Designing a minibinder against a Streptomyces tetratricopeptide repeat protein

The binder covers a mostly helical face of its target, a tetratricopeptide repeat protein from Streptomyces. That face combines nonpolar side chains, mainly leucines and prolines, with polar and charged ones. All structures and binding effects described here are computed, not measured.

Target sequence: MAEIYRANDQPDLAVPLYEANLAHWQQTLGDHPNVLSTQLTLAETHQEAGAHQKALAVYRVALDRIEPTLGPENPLVTQIRARIDAAEHAASRSDR

Starting binder, 91 residues: SLERQIESALLRIFLYLEQLKKRNPDDKEISEEIEELEKEAERIEKNKGSEDAFEDLKKLIRKVMKFADRVPGDEDAYEVFERAANAFLAQ

A model of the two together, with the target as the first chain:
């Protein structure tokens, strides 16, 4: 369902669905592999909706969770950092 | 945009490969194959604006799916990856 909203350029309608999915996985299983996947999908969806500060918040939670375990040079860690950097630049432009 | 689609698909590849590393922590052969796939993904990411990036990523996705068939993995994590991969390949 949420994927359909994203595909139709309606990311703001997809956000609450991904938020519900994330809350469910976190409450039920905690460290399930899909928790991280859903976090990153939610952050991407926030960016598509123009909600760059919300995307930053989600990316930072995901990064804080994985960086101590995977290390700063891990390709997933570097990808999330690149996403944070891009979202920070987009947020700065929006504040103007 | 095409670059955003490429970025999203590459993130899904990196996510799934990390879960395979966690599932197979003591298998050196699996770790080395994952590292080669990660290098290919990083090269595509650096060249995501190029004319070849979309087709190169399709090829990489197929390699990751064939690799996943050969190694122990998390079924729920693979299902999420597989949906995204098939959507990308259908283009």
């Amino acid at each position: 369902m949420a994927e359909i909203y994203r595909a139709n350029d309606q990311p703001d309608l997809a956000v609450p669905l991904y938020e519900a999915n994330l809350a469910h996985w976190q409450q039920t299983l905690g460290d399930h592999p899909n928790v991280l996947s859903t976090q990153l999908t939610l952050a991407e969806t926030h960016q598509e909706a123009g909600a760059h500060q919300k995307a930053l918040a989600v990316y930072r939670v995901a990064l804080d969770r994985i960086e101590p375990t995977l290390g700063p040079e891990n390709p997933l860690v570097t990808q999330i950092r690149a996403r944070i950097d891009a979202a920070e630049h987009a947020a700065s432009r929006s504040d103007r | 945009s095409l670059e955003r689609q490429i970025e999203s698909a590459l993130l899904r590849i990196f996510l799934y490969l990390e879960q395979l590393k966690k599932r197979n922590p003591d298998d050196k052969e699996i770790s080395e194959e994952i590292e080669e796939l990660e290098k290919e993904a990083e090269r595509i990411e650096k060249n995501k604006g190029s004319e070849d990036a979309f087709e190169d990523l399709k090829k990489l996705i197929r390699k990751v799916m064939k690799f996943a068939d050969r190694v122990p993995g998390d079924e729920d994590a693979y299902e999420v990856f597989e949906r995204a991969a098939n959507a990308f390949l259908a283009q």

At the start, the binder's first helix makes most of the contacts, with L11, F14 and L15 lying against the target and polar residues around them. Each variant is built on the best design so far, the baseline, and compared with it. Residues belong to the binder unless assigned to the target.

Variant 1. R12->H/E42->I/D76->I. R12, in helix 1, hydrogen-bonds to target T41 and forms a salt bridge with target E44, but sits near the like charge of target R6. E42, in helix 2, rests on target P75, and D76, in helix 4, grazes target H32 and N34. The short version: worse predicted binding, so the baseline stays. Both isoleucines pack against their predecessors' neighbours, while H12 hardly reaches target T41 and E44. The lost polar bonds may outweigh the added packing.

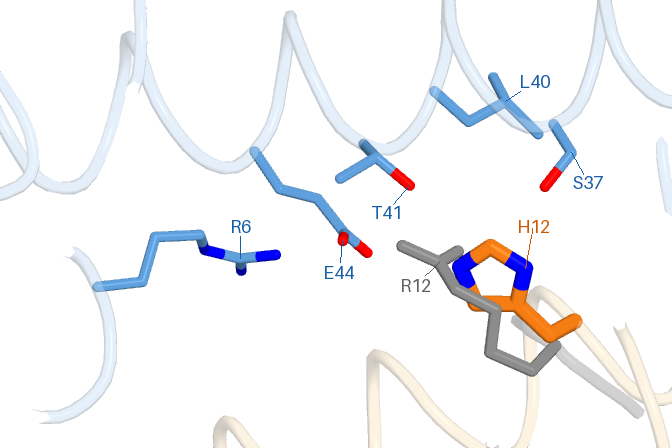
R12->H beside target R6, S37, L40, T41 and E44, with the old side chain gray, the new one orange and target residues blue. Dashes in these pictures mark polar contacts in a single prediction; some don't hold up in repeat predictions, and the text doesn't count them.

Variant 2. K46->A/A77->V. K46, in helix 2, has no lasting contact with the target, and A77, in helix 4, brushes target P33 and N34. With these changes, the binder is predicted to bind more tightly, and both are carried forward. V77 now sits against target P33, while A46 stays out of contact. A larger nonpolar group meeting the proline ring is a plausible reason, though A46 could help indirectly.

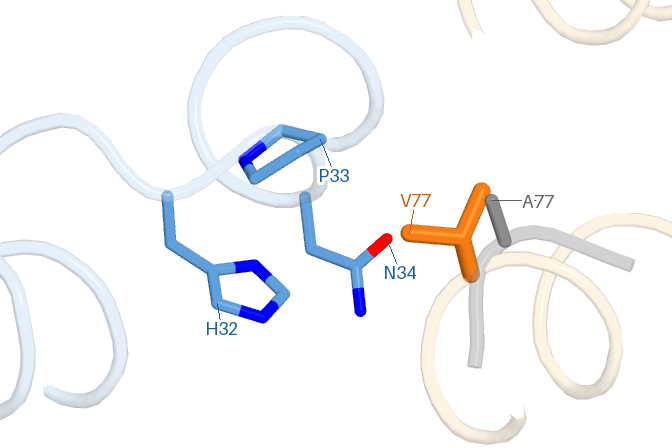
A77->V near target H32, P33 and N34.

Variant 3. E18->D/E38->L/D74->S. E18, in helix 1, lies on target L70 and L76 and hydrogen-bonds to target N74. E38, in helix 2, skims target P75, and D74, in a loop, skims target H32. Predicted binding deteriorates sharply, and the baseline stands. D18 keeps the hydrogen bond but loses target L76, and L38 and S74 make no stable contact. New contacts elsewhere, including a salt bridge from E7 to target R83, do not compensate. Aspartate's shorter chain may leave its charge near target L70 with less packing in return.

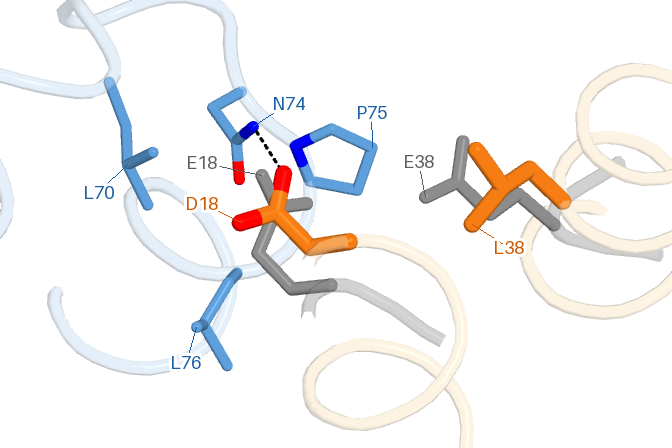
E18->D and E38->L with target L70, N74, P75 and L76.

Variant 4. L11->H/E45->L/V80->Y. L11 nestles against target L40, E44 and R83. E45, in helix 2, only just reaches target Q79, and V80, in helix 4, is at the fringe of target N34 and S37. This variant is dropped, with far worse predicted binding. It has no reliable placement on the target, so new contacts cannot be read. A polar histidine may suit the leucine's site poorly, or tyrosine may crowd position 80.

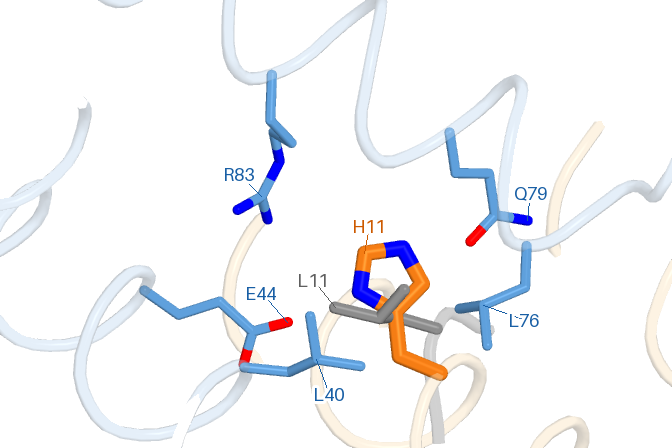
L11->H among target L40, E44, L76, Q79 and R83.

Variant 5. E7->R/L15->D/E45->F. E7 has a backbone hydrogen bond with target R83, L15 lies among target L36, S37, L40 and L76, and E45 grazes target Q79. Per the model, these changes probably lower affinity greatly, and none is kept. Again the complex has no dependable arrangement. Burying a charged aspartate among leucines is a likely cost, and R7 also brings a positive charge toward target R83.

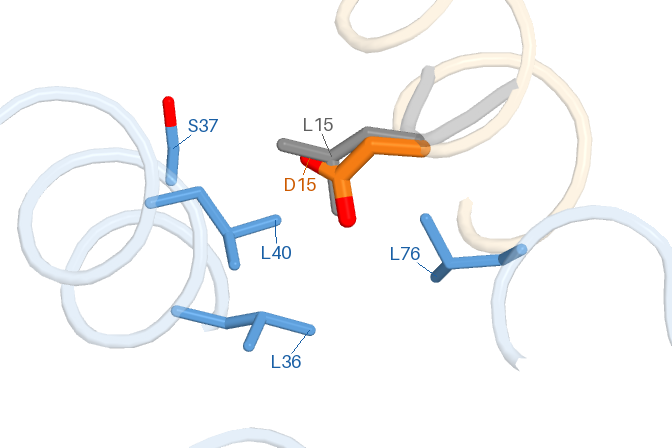
L15->D, overlaid on the earlier design's pose, with target L36, S37, L40 and L76.

Variant 6. E7->M/E38->F. E7 has its backbone bond with target R83, and E38 lightly touches target P75. Predicted binding is diminished, and the baseline is unchanged. M7 preserves the backbone bond, F38 settles on target P75, and E45 gains a hydrogen bond to target Q79. These contacts do not explain the decline, though removing a negative charge near target R83 might contribute.

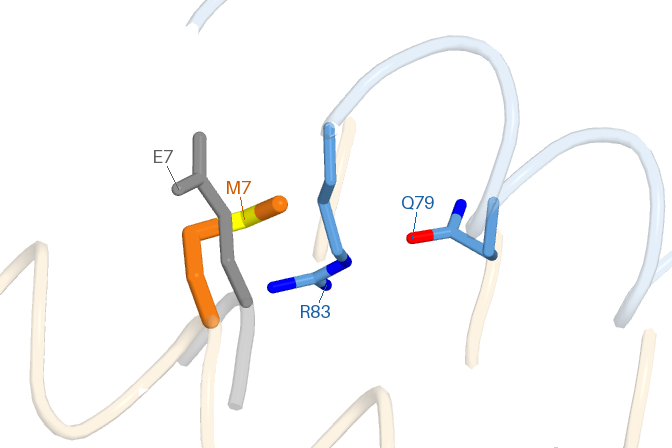
E7->M near target Q79 and R83.

Variant 7. R12->H/E38->F. R12 engages target T41 and E44 close to target R6, and E38 is at the edge of target P75. In short, binding is predicted to be worse, and neither change is kept. H12 leans on target T41 and hydrogen-bonds to target E44 in place of the salt bridge. F38 covers target P75, and V80 moves against target N34. F38 is shared with variant 6, which makes it a suspect, but it is never tested alone.

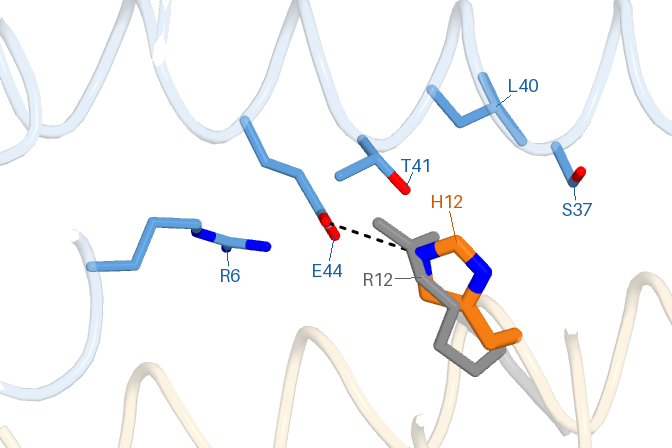
R12->H with target R6, S37, L40, T41 and E44.

Variant 8. E3->L/E18->A/V80->N. E3, in helix 1, makes no persistent contact. E18 spans target L70, N74 and L76, and V80 brushes target N34 and S37. Once these changes are in place, the modelled binder holds the target more tightly, and this becomes the baseline. N80 packs against target N34 and hydrogen-bonds to target S37, a good match for an amide. A18 touches its neighbours only lightly, and L3 stays clear. The new bond may help, as may removing a charge from beside the target's leucines.

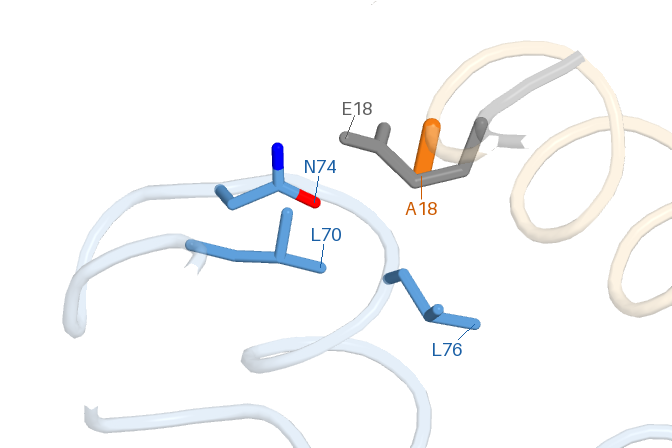
E18->A beside target L70, N74 and L76.

Variant 9. R4->L/L15->A/E38->A. In this baseline, R4 of helix 1 lies against target E48 and E38 against target P75, while L15 fills the space among target L36, S37, L40 and L76. Computed binding falls far below the baseline, which stays. L4 and A38 lose contact, and A15 retains only target L76. Alanine probably leaves the leucine patch underfilled, although all three changes remove packing.

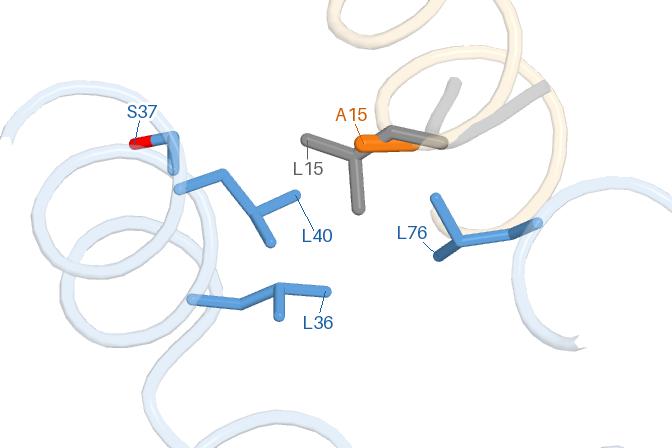
L15->A with target L36, S37, L40 and L76.

Variant 10. E7->M/K21->Q. E7 keeps its backbone bond with target R83, and K21, in helix 1, grazes target N74. The variant is set aside, as it is predicted to bind much worse. No trustworthy docked structure emerges. M7 did not prevent docking in variant 6, so Q21 or the altered baseline may matter, but the contacts give no clear explanation.

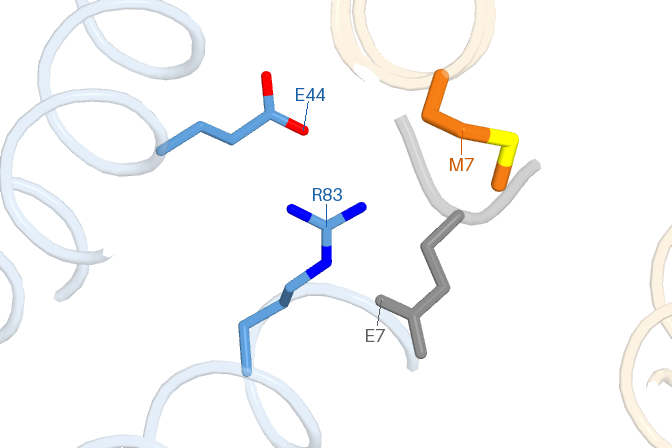
E7->M, superimposed on the earlier design's pose, near target E44 and R83.

Variant 11. R4->L/E45->R/V77->S. R4 rests on target E48, E45 skims target Q79, and V77 sits on target P33. The model suggests a large drop in affinity, so the baseline holds. R45 hydrogen-bonds to target Q79, but L4 loses contact and S77 scarcely meets the proline. D76 loses a backbone bond to target N34, and N80 trades its packing there and its bond to target S37 for a bond to target N34. The small, polar serine may unsettle helix 4, with the loss of R4 adding to the cost.

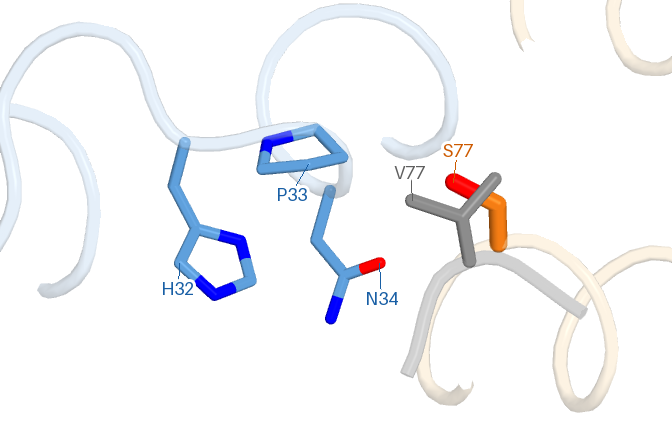
V77->S near target H32, P33 and N34.

Variant 12. A18->W/K22->D/E42->W. A18 lightly touches target L70, N74 and L76. K22, in helix 1, brushes target T69, and E42 lies on target P75. Binding is reduced in the prediction, and the changes are discarded. W18 packs against both target leucines, yet D22, W42 and the unchanged E38 all lose contact. D76 now meets target W25, and the binder's R83 meets target E3. The bulky rings may shift the binder away from target P75.

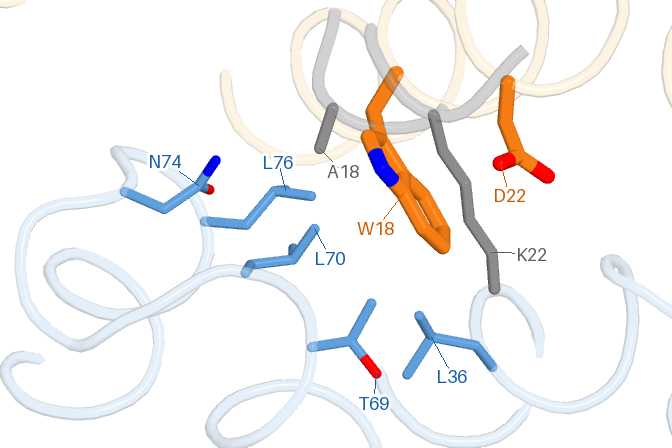
A18->W and K22->D with target L36, T69, L70, N74 and L76.

Variant 13. R4->K/F14->I. R4 contacts target E48, and F14 spreads over target P75, L76 and Q79. The upshot is weaker predicted binding, leaving the baseline in place. K4 loses target E48 despite keeping the charge, and I14 no longer reaches target Q79, though R12 gains packing on target T41. Both replacements probably lack the reach of the originals.

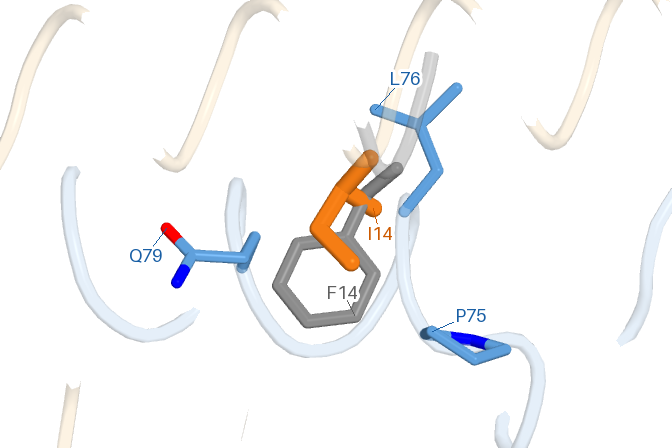
F14->I against target P75, L76 and Q79.

Variant 14. L15->V/E45->D. L15 touches target L36, S37, L40 and L76, and E45 is just within reach of target Q79. With these changes, the binder is expected to bind about as before, and the baseline is retained. V15 keeps target S37 and L76 but loses the other leucines, and R12 loses its salt bridge. D45 hydrogen-bonds to target Q79. Either that bond offsets the losses or valine supplies enough nonpolar bulk.

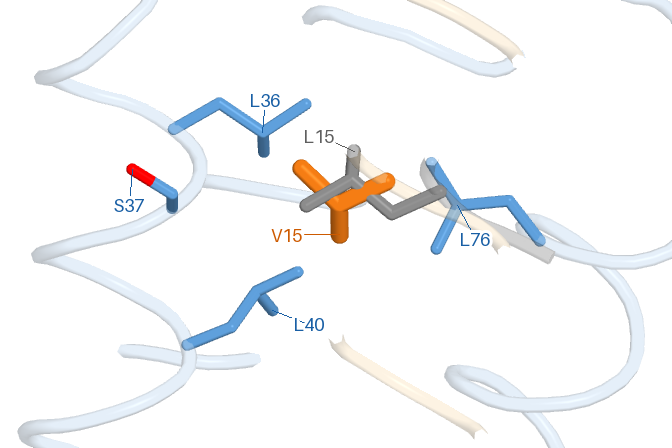
L15->V among target L36, S37, L40 and L76.

Variant 15. Q19->R/E45->K. Q19, in helix 1, lies on target P33 and hydrogen-bonds to its backbone, while E45 grazes target Q79. Predicted binding worsens greatly against the baseline, which remains. The variant's position on the target is too uncertain to assign contacts. Arginine may be too long to reproduce glutamine's fit, and the charge reversal at 45 may also hurt.

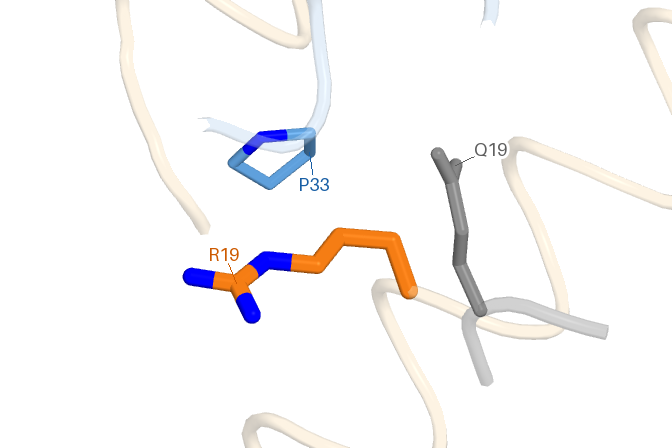
Q19->R beside target P33.

Variant 16. R12->H/K22->V/I44->V. R12 bonds to target T41 and E44 while close to target R6. K22 brushes target T69, and I44, in helix 2, has no regular contact. This variant is a keeper, predicted to bind better. H12 hydrogen-bonds to both target T41 and E44 and packs on the threonine, and S8 gains a bond to target R6. V22 lightly touches target T69 and L70, and V44 stays out of contact. Histidine may relieve charge repulsion while keeping the polar links. It also appears in variants 1 and 7, however, so any benefit seems to depend on context, and the valines may contribute.

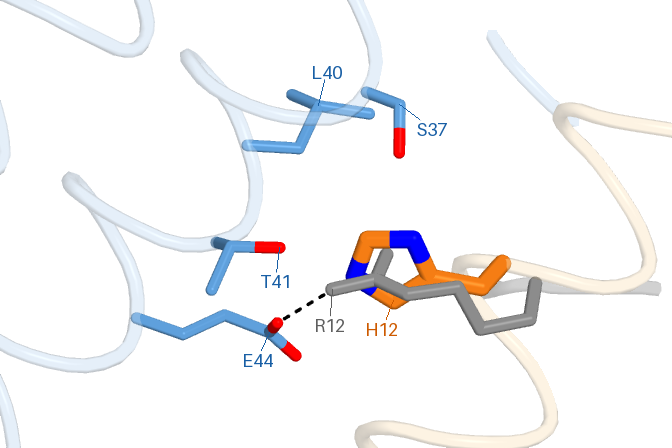
R12->H with target S37, L40, T41 and E44.

Variant 16 is the best design overall, with far better predicted binding than the start and a confidently modelled interface. It carries E3->L/R12->H/E18->A/K22->V/I44->V/K46->A/A77->V/V80->N.

Final binder: SLLRQIESALLHIFLYLAQLKVRNPDDKEISEEIEELEKEAERVEANKGSEDAFEDLKKLIRKVMKFADRVPGDEDVYENFERAANAFLAQ

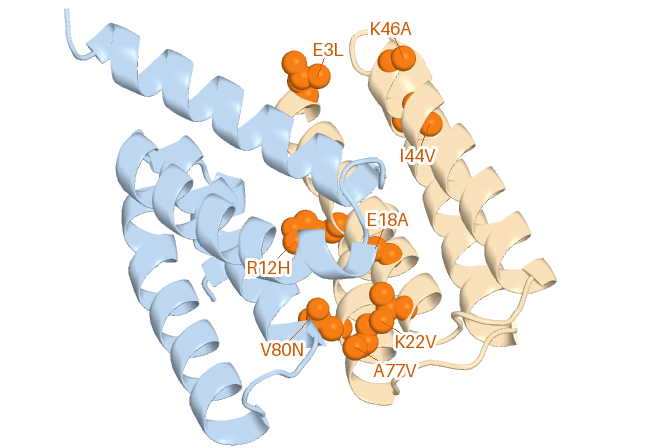
The final complex, with the target pale blue, the binder pale orange and side chains that differ from the start as orange spheres.

Because changes always come in groups, preferences at single positions are inferences. The predictions favor a nonpolar core on helix 1: leucine at 11, phenylalanine at 14 and leucine, or possibly valine, at 15, covering target L36, L40, P75 and L76. Alanine suffices at 18, where it packs on target L70 and L76 in the final model.

Around that core, they favor R4 in a salt bridge with target E48, E7 by target R83, S8 and H12 bonding to the polar patch of target R6, T41 and E44, Q19 at the backbone of target P33, and E38 on target P75. On helix 4, they favor a small nonpolar valine at 77 against target P33, with D76 at target N34 and asparagine at 80 bonding to target S37.

The predictions argue against polar or charged residues at 11 and 15, alanine at 15, serine at 77, and replacing R4, E7 or Q19. Large aromatics at 18, 38, 42, 45 and 80 appear only in variants with weaker predicted binding, even when they add contact.